# Changing a nanobody at the surface of a NifU domain

The target is a NIF system FeS cluster assembly NifU N-terminal domain-containing protein from a eukaryote.

Target sequence: MNRLIGLNLLGGRVRSYHQKVLDHFENPRNVGSFSKDDKNVGTGLVGAPACGDVMKLQIKVDPVTNKIIDAKFKTFGCGSAIASSSITTEWVIGKNIDDINITNKDIANYLSLPPVKLHCSMLAEDAIKAALEDFSKKK

Starting nanobody, numbered sequentially along the chain: QVQLQESGGGLVQAGGSLRLSCAASGSISSDYSMTWYRQAPGKQREWVATMYSDGSTGYASSVEGRFTLSRDNAKNTVYLQMNSLKPEDTAVYYCNLNEPFELYWGQGTQVTVSS

Predicted starting complex, target first:
């Protein structure tokens, strides 16, 4: 059975991914990876215990300006997890590492995530925090 | 079809060490992750640690500094070295393997840390 549908067809009801989730799932931004040994790269790698999804999110920081000049992700998970990773990378590029305040609520609201998918936005928040922490340890 | 086998669980005194293994058999994509989760009785499953095929790792804050992942590529096996064990580490430890389109779970191995 296709898990992207997500719902039982009881009375003919349709699956409803929000248009933004589908866009980011079908056209993900910034997929890839940097070397984990690059001192200018912070890596956040976290797993979602409820579903087993795994998210790796990396930021590349200009060490003079402390701005994020690039970001990459590699997520094994559902469409909402991929979309959460994708939008997070877009939002952080160009920002100073000290100004990152992205929350799971920001991600969930932008993607219009249903309650059963909120763990995906929480995982993305955890991933960016872990990436920032990893970078700060290399500083 | 991938099959996962955990091993290395057991009973250990607080402060002790154990090494868990998660061995994968079958055809595995070149792009994958292997993850440890744990579940104590009456508690929600929690993420412990993940290793990607490129060697990237991540750890939950509750275990960072005490637990270490390593890998034997020849055996398709990931190891979780657990040091400075505490009674709160008592749980069934599960491994899983994520590929782009497939998720596989092991059967779990019991770890019991006595005080």
């Amino acid at each position: 059975m296709n898990r992207l549908i997500g719902l039982n067809l009881l009375g003919g009801r349709v699956r409803s991914y929000h248009q933004k989730v589908l866009d980011h799932f079908e056209n993900p931004r910034n997929v890839g990876s940097f070397s984990k040994d690059d001192k200018n790269v912070g890596t956040g790698l976290v797993g979602a215990p409820a579903c087993g999804d795994v998210m790796k999110l990396q930021i590349k920081v200009d060490p003079v300006t402390n701005k994020i000049i690039d970001a990459k992700f590699k997520t094994f998970g559902c469409g909402s997890a991929i979309a959460s990773s994708s939008i997070t990378t877009e939002w952080v590029i160009g920002k100073n590492i000290d100004d990152i305040n992205i929350t799971n609520k920001d991600i969930a609201n932008y993607l219009s995530l249903p309650p059963v998918k909120l763990h995906c936005s929480m995982l993305a928040e955890d991933a960016i925090k872990a990436a920032l922490e990893d970078f700060s340890k290399k500083k | 079809q991938v099959q996962l086998q955990e091993s290395g669980g057991g009973l250990v005194q607080a402060g002790g060490s154990l090494r868990l293994s998660c061995a994968a058999s079958g055809s595995i994509s070149s792009d994958y992750s292997m993850t440890w989760y744990r579940q104590a009785p009456g508690k929600q499953r929690e993420w412990v640690a993940t290793m990607y095929s490129d060697g990237s790792t991540g750890y939950a804050s509750s275990v960072e500094g005490r637990f270490t992942l390593s890998r034997d590529n020849a055996k398709n096996t990931v190891y979780l070295q657990m040091n400075s064990l505490k009674p709160e580490d008592t749980a069934v430890y599960y491994c899983n393997l994520n590929e782009p389109f497939e998720l596989y779970w092991g059967q779990g191995t019991q770890v019991t840390v006595s005080s």

All structures and changes in binding described here are computed predictions, not measurements.

## 1. D to S at position 54

The binder's D54, in CDR2, forms a salt bridge with the target's K56. The model suggests that changing it to S leaves affinity far lower than before. No reliable bound structure emerges, probably because a neutral hydroxyl cannot replace the carboxylate's attraction to lysine. The starting design remains the current lead.

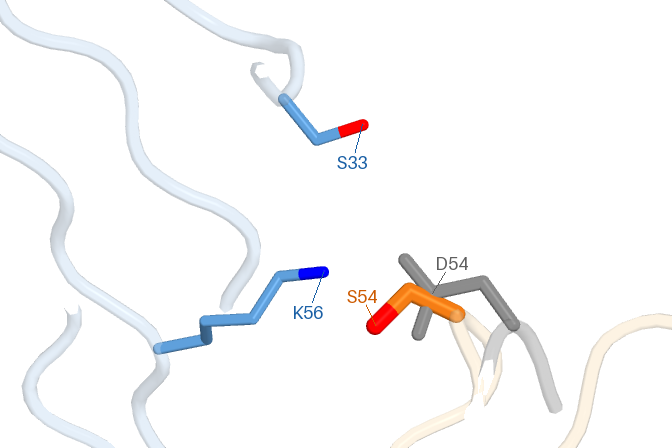
D to S at position 54, overlaid on the lead's pose near target S33 and K56, with the old side chain gray, the new one orange and target residues blue. Each close-up shows one of several predicted models, with close polar atoms joined by dashes; the description keeps to bonds found in a majority of the models.

## 2. D to G at position 31 and S to V at position 33

In the binder's CDR1, D31 makes a salt bridge with target K74, and both D31 and S33 rest against target F76. These changes, placed in the current lead, shift predicted binding very unfavorably, and the complex becomes uncertain. Glycine gives up the charge and valine may crowd the ring, but their effects cannot be separated.

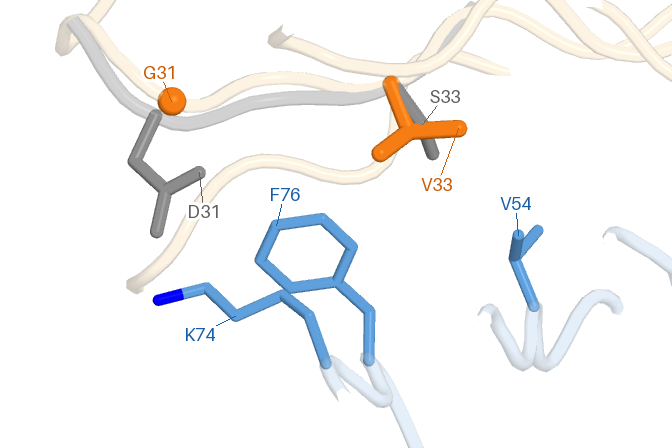
D to G at position 31 and S to V at position 33, overlaid on the lead's pose beside target V54, K74 and F76.

## 3. Y to H at position 52

The binder's Y52, in CDR2, lies against target L45, V54, K56, K74 and F76, and hydrogen bonds to the K74 backbone. With histidine here, predicted binding gets much worse, and the binder cannot be placed with confidence. The smaller, more polar ring probably neither covers this patch nor reaches the backbone.

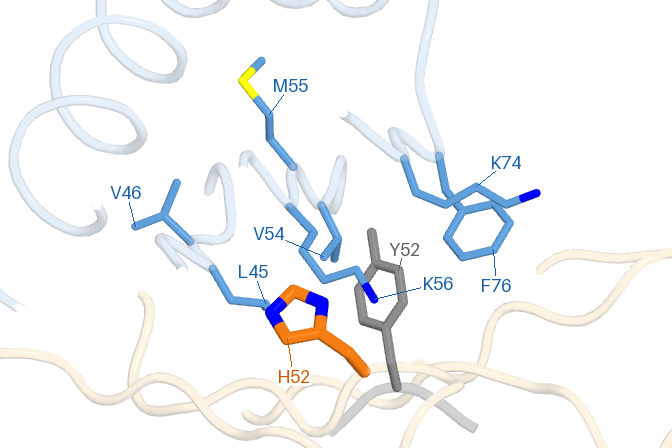
Y to H at position 52, overlaid on the lead's pose among target L45, V46, V54, M55, K56, K74 and F76.

## 4. N to L at position 98

The binder's N98, in CDR3, hydrogen bonds to the backbone of target G52 and contacts F76. The leucine form is predicted to grip the target far less tightly, with no dependable binding arrangement. Leucine is similar in size but has no side-chain amide, so the lost hydrogen bond is a likely cause.

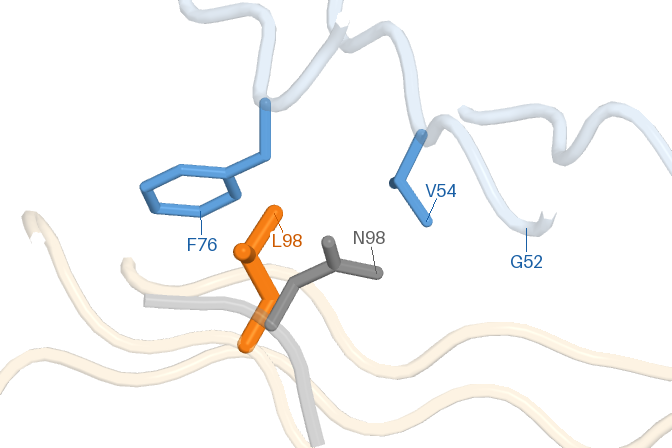
N to L at position 98, overlaid on the lead's pose near target G52, V54 and F76.

## 5. Y to Q at position 32 and P to V at position 100

The binder's Y32, in CDR1, only grazes target F76, while P100, in CDR3, sits against it. This variant's computed binding is much weaker than the current lead's, and its placement is unresolved. Losing an aromatic ring or proline's backbone constraint could reshape a loop, but either change might be responsible.

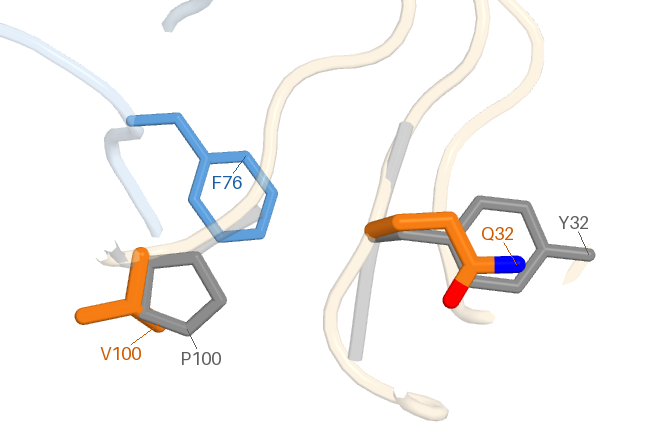
Y to Q at position 32 and P to V at position 100, overlaid on the lead's pose beside target F76.

## 6. G to Y at position 55

The binder's G55, in CDR2, just brushes target K36. The model suggests that tyrosine leaves affinity lower than before. The new ring still only brushes K36, and the binder's D31 loses its packing against F76. Glycine allows backbone angles that other residues resist, so replacing it may nudge the loops without adding useful contact.

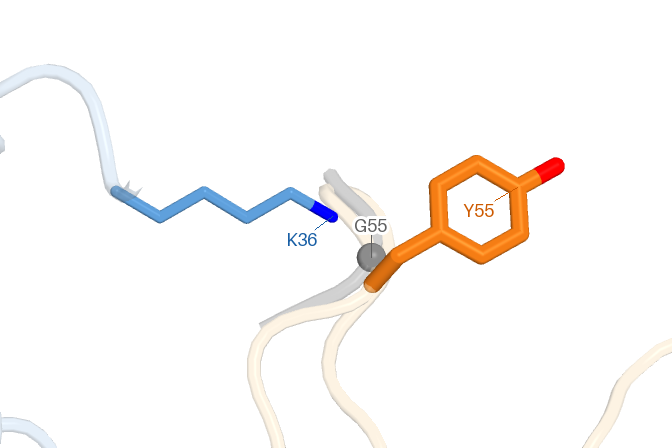
G to Y at position 55, near target K36.

## 7. T to E at position 50

The binder's T50, in CDR2, nestles against target L45 and V54. Glutamate, placed in the current lead, shifts predicted binding sharply for the worse and yields no trustworthy complex. Burying a carboxylate against hydrophobic side chains would strip away its water without supplying a partner, which probably explains the result.

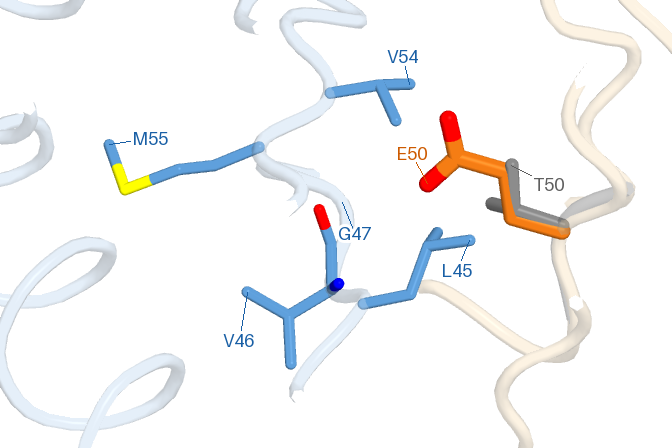
T to E at position 50, overlaid on the lead's pose near target L45, V46, G47, V54 and M55.

## 8. N to D at position 96

The binder's N96, at the base of CDR3, makes only glancing contact with target G52. With aspartate, predicted binding gets much worse, and the binder's position becomes uncertain. So light a contact does not explain this. Since the shape is nearly unchanged, the added negative charge or lost hydrogen-bond donor may be the cause.

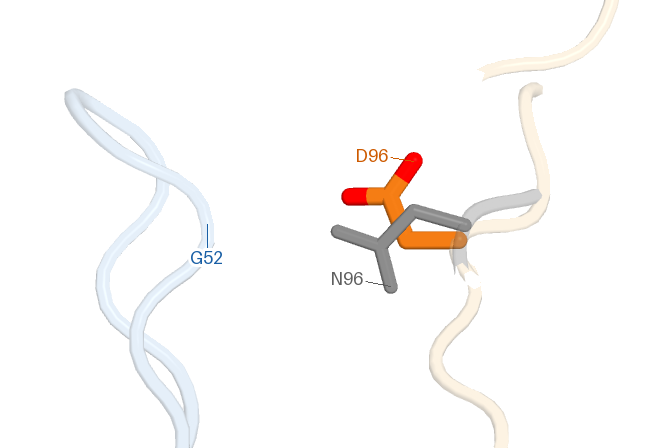
N to D at position 96, overlaid on the lead's pose beside target G52.

## 9. D to R at position 31

This time the binder's D31, which pairs with target K74 and contacts F76, changes alone. The arginine form is expected to grip far less tightly, and no convincing complex appears. Reversing the charge probably turns attraction to K74 into repulsion.

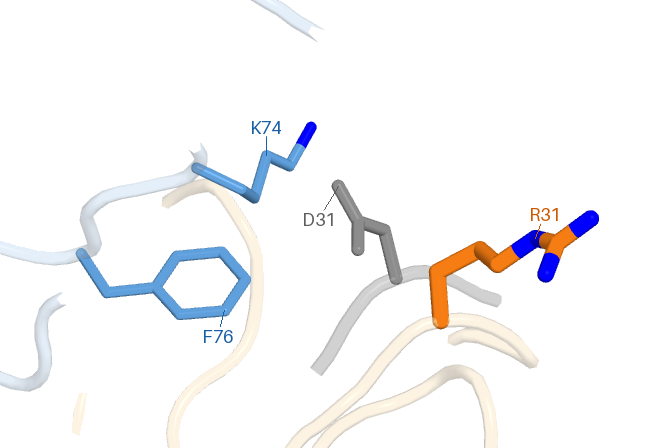
D to R at position 31, overlaid on the lead's pose near target K74 and F76.

## 10. S to N at position 33

The binder's S33 tucks against target F76. The asparagine variant's computed binding is far weaker than the current lead's, with no reliable placement. Like valine in variant 2, asparagine is larger than serine, suggesting that there is little room beside the ring.

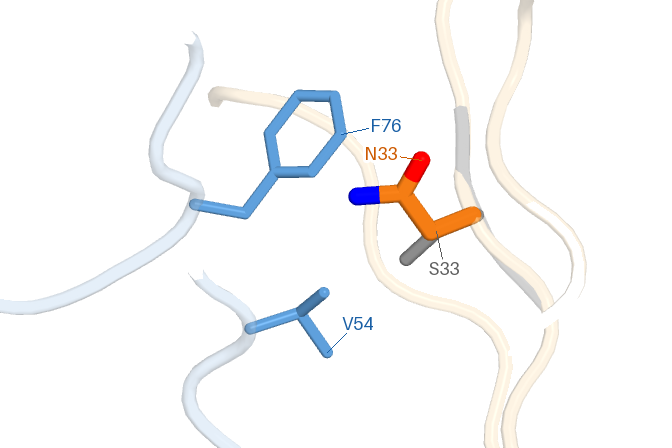
S to N at position 33, overlaid on the lead's pose near target V54 and F76.

## 11. D to G at position 54

Glycine removes the binder side chain that pairs with target K56. The model suggests that this leaves affinity far lower than before, without a credible bound structure. Serine and glycine both lack the negative charge, so their shared result points to the salt bridge.

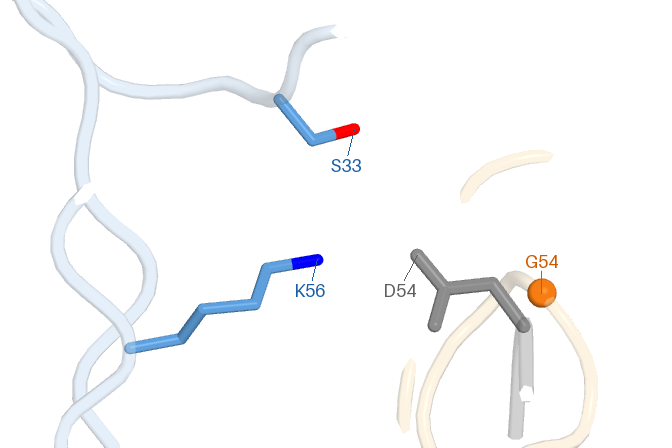
D to G at position 54, near target S33 and K56.

## 12. E to Q at position 102

The binder's E102, in CDR3, has no persistent contact with the target. Glutamine, placed in the current lead, shifts predicted binding very favorably, and this variant becomes the current lead. Q102 has no lasting contact either, and the binder's P100 loosens from F76, so contacts do not explain the gain. Removing the charge may alter long-range electrostatics or the loop's preferred shape.

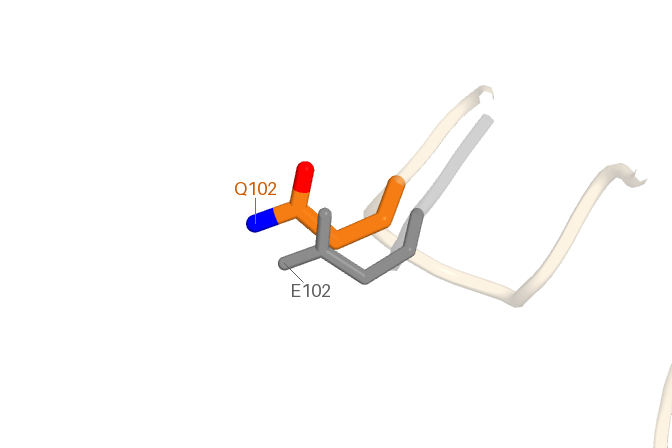
E to Q at position 102, with no target residue close enough to be drawn.

## 13. S to A at position 33 and P to G at position 100

In the current lead, the binder's S33 rests against target F76, and P100 only skims it. With both changes, predicted binding gets better, so they join Q102 in the current lead. A33 keeps the packing, G100 still skims the ring, and the binder's Y52 gains a hydrogen bond to the backbone of target M55. A small nonpolar side chain may suit F76, or a freer CDR3 may let the binder settle, but neither change can be credited alone.

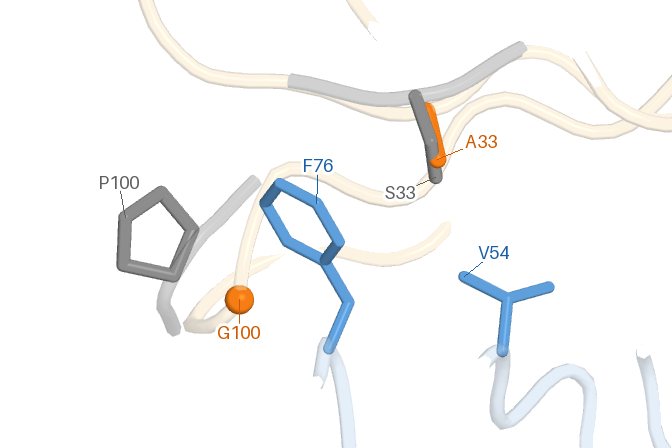
S to A at position 33 and P to G at position 100, near target V54 and F76.

## 14. D to Y at position 31

The binder's D31 still pairs with target K74 and leans on F76. The tyrosine form is predicted to grip far less tightly than the current lead, and its placement is doubtful. An aromatic ring might seem a good neighbor for F76, but like glycine and arginine it lacks the negative charge that K74 appears to need.

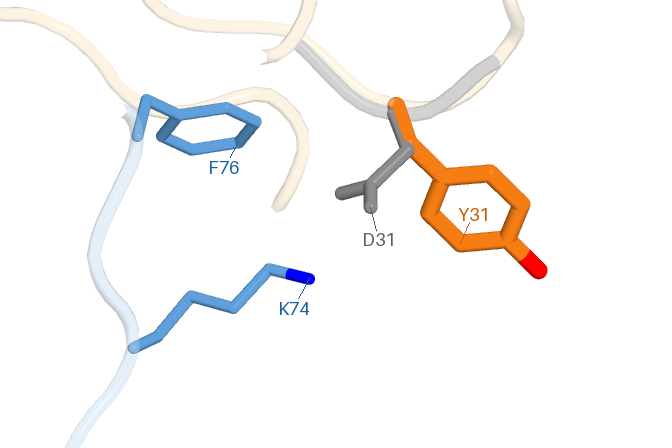
D to Y at position 31, overlaid on the lead's pose near target K74 and F76.

## 15. Y to F at position 32

The binder's Y32 lightly touches target F76. The phenylalanine variant's computed binding is about on par with the current lead's, so Y32 stays. F32 makes the same faint contact, suggesting that the hydroxyl contributes little.

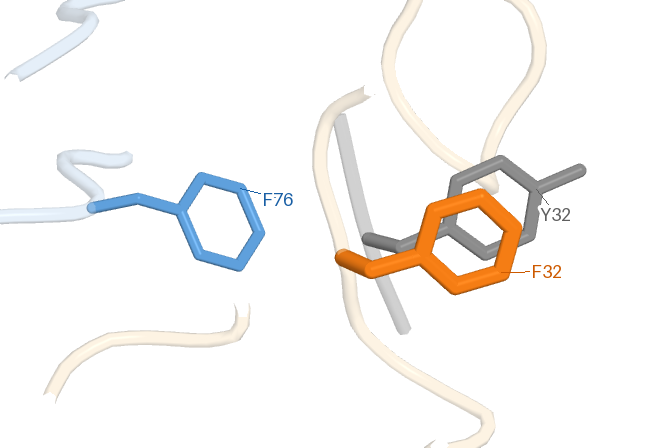
Y to F at position 32, beside target F76.

## 16. A to S at position 33 and L to I at position 103

The binder's A33 sits against target F76, while L103, in CDR3, grazes target C51 and G52. The model suggests that these changes leave affinity far lower than before, with no dependable complex, and neither is kept. Serine was compatible with a modelled complex in earlier leads, so isoleucine's branching near the backbone may be disturbing CDR3. However, those leads had P100, and this variant does not isolate either change.

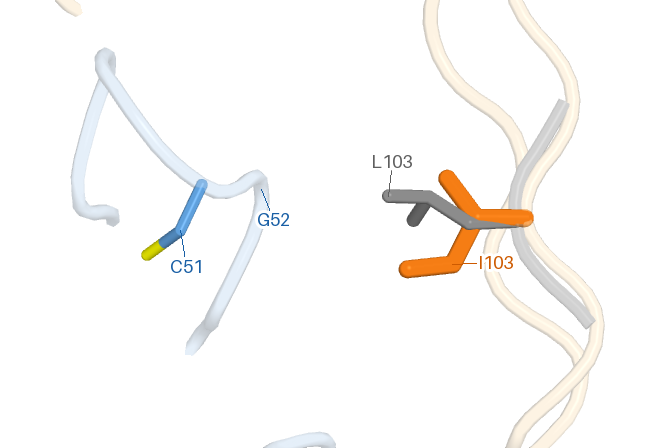
L to I at position 103, overlaid on the lead's pose near target C51 and G52.

## The resulting design

The best design is variant 13, which carries S to A at position 33, P to G at position 100 and E to Q at position 102. It is predicted to bind far better than the starting nanobody, and its interface is modelled with confidence.

Its sequence: QVQLQESGGGLVQAGGSLRLSCAASGSISSDYAMTWYRQAPGKQREWVATMYSDGSTGYASSVEGRFTLSRDNAKNTVYLQMNSLKPEDTAVYYCNLNEGFQLYWGQGTQVTVSS

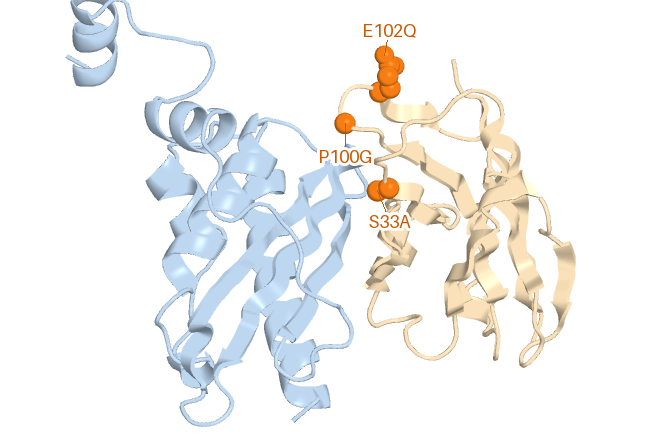
The whole final complex, with the target pale blue, the binder pale orange and side chains that differ from the start shown as orange spheres.

## What this target wants from a binder

The predictions favor a binder that covers the target's strand residues L45, V54 and F76 and offers acids to the neighboring lysines. On the binder, that means tyrosine at 52, for packing and backbone hydrogen bonds, and aspartates at 31 and 54, for K74 and K56. The binder's S56 also hydrogen bonds to target K56 in the final model.

They also favor a compact, uncharged residue such as threonine at binder position 50, a very small one at 33, and asparagine at 98 to reach the target's G52 backbone. Glutamine is preferred to glutamate at 102, either tyrosine or phenylalanine serves at 32, and glycine at 100 is supported only alongside A33.

The binder's framework supplies the rest: W47 covers target L45 to G47, Y37 contacts A48 and P49, R45 rests on P49, and E64 pairs with K137. These positions were never varied, so their preferences are untested.

The predictions argue against removing either aspartate, shrinking the ring at 52, adding bulk at 33 or 55, making 98 hydrophobic, or placing negative charge at 50 or 96.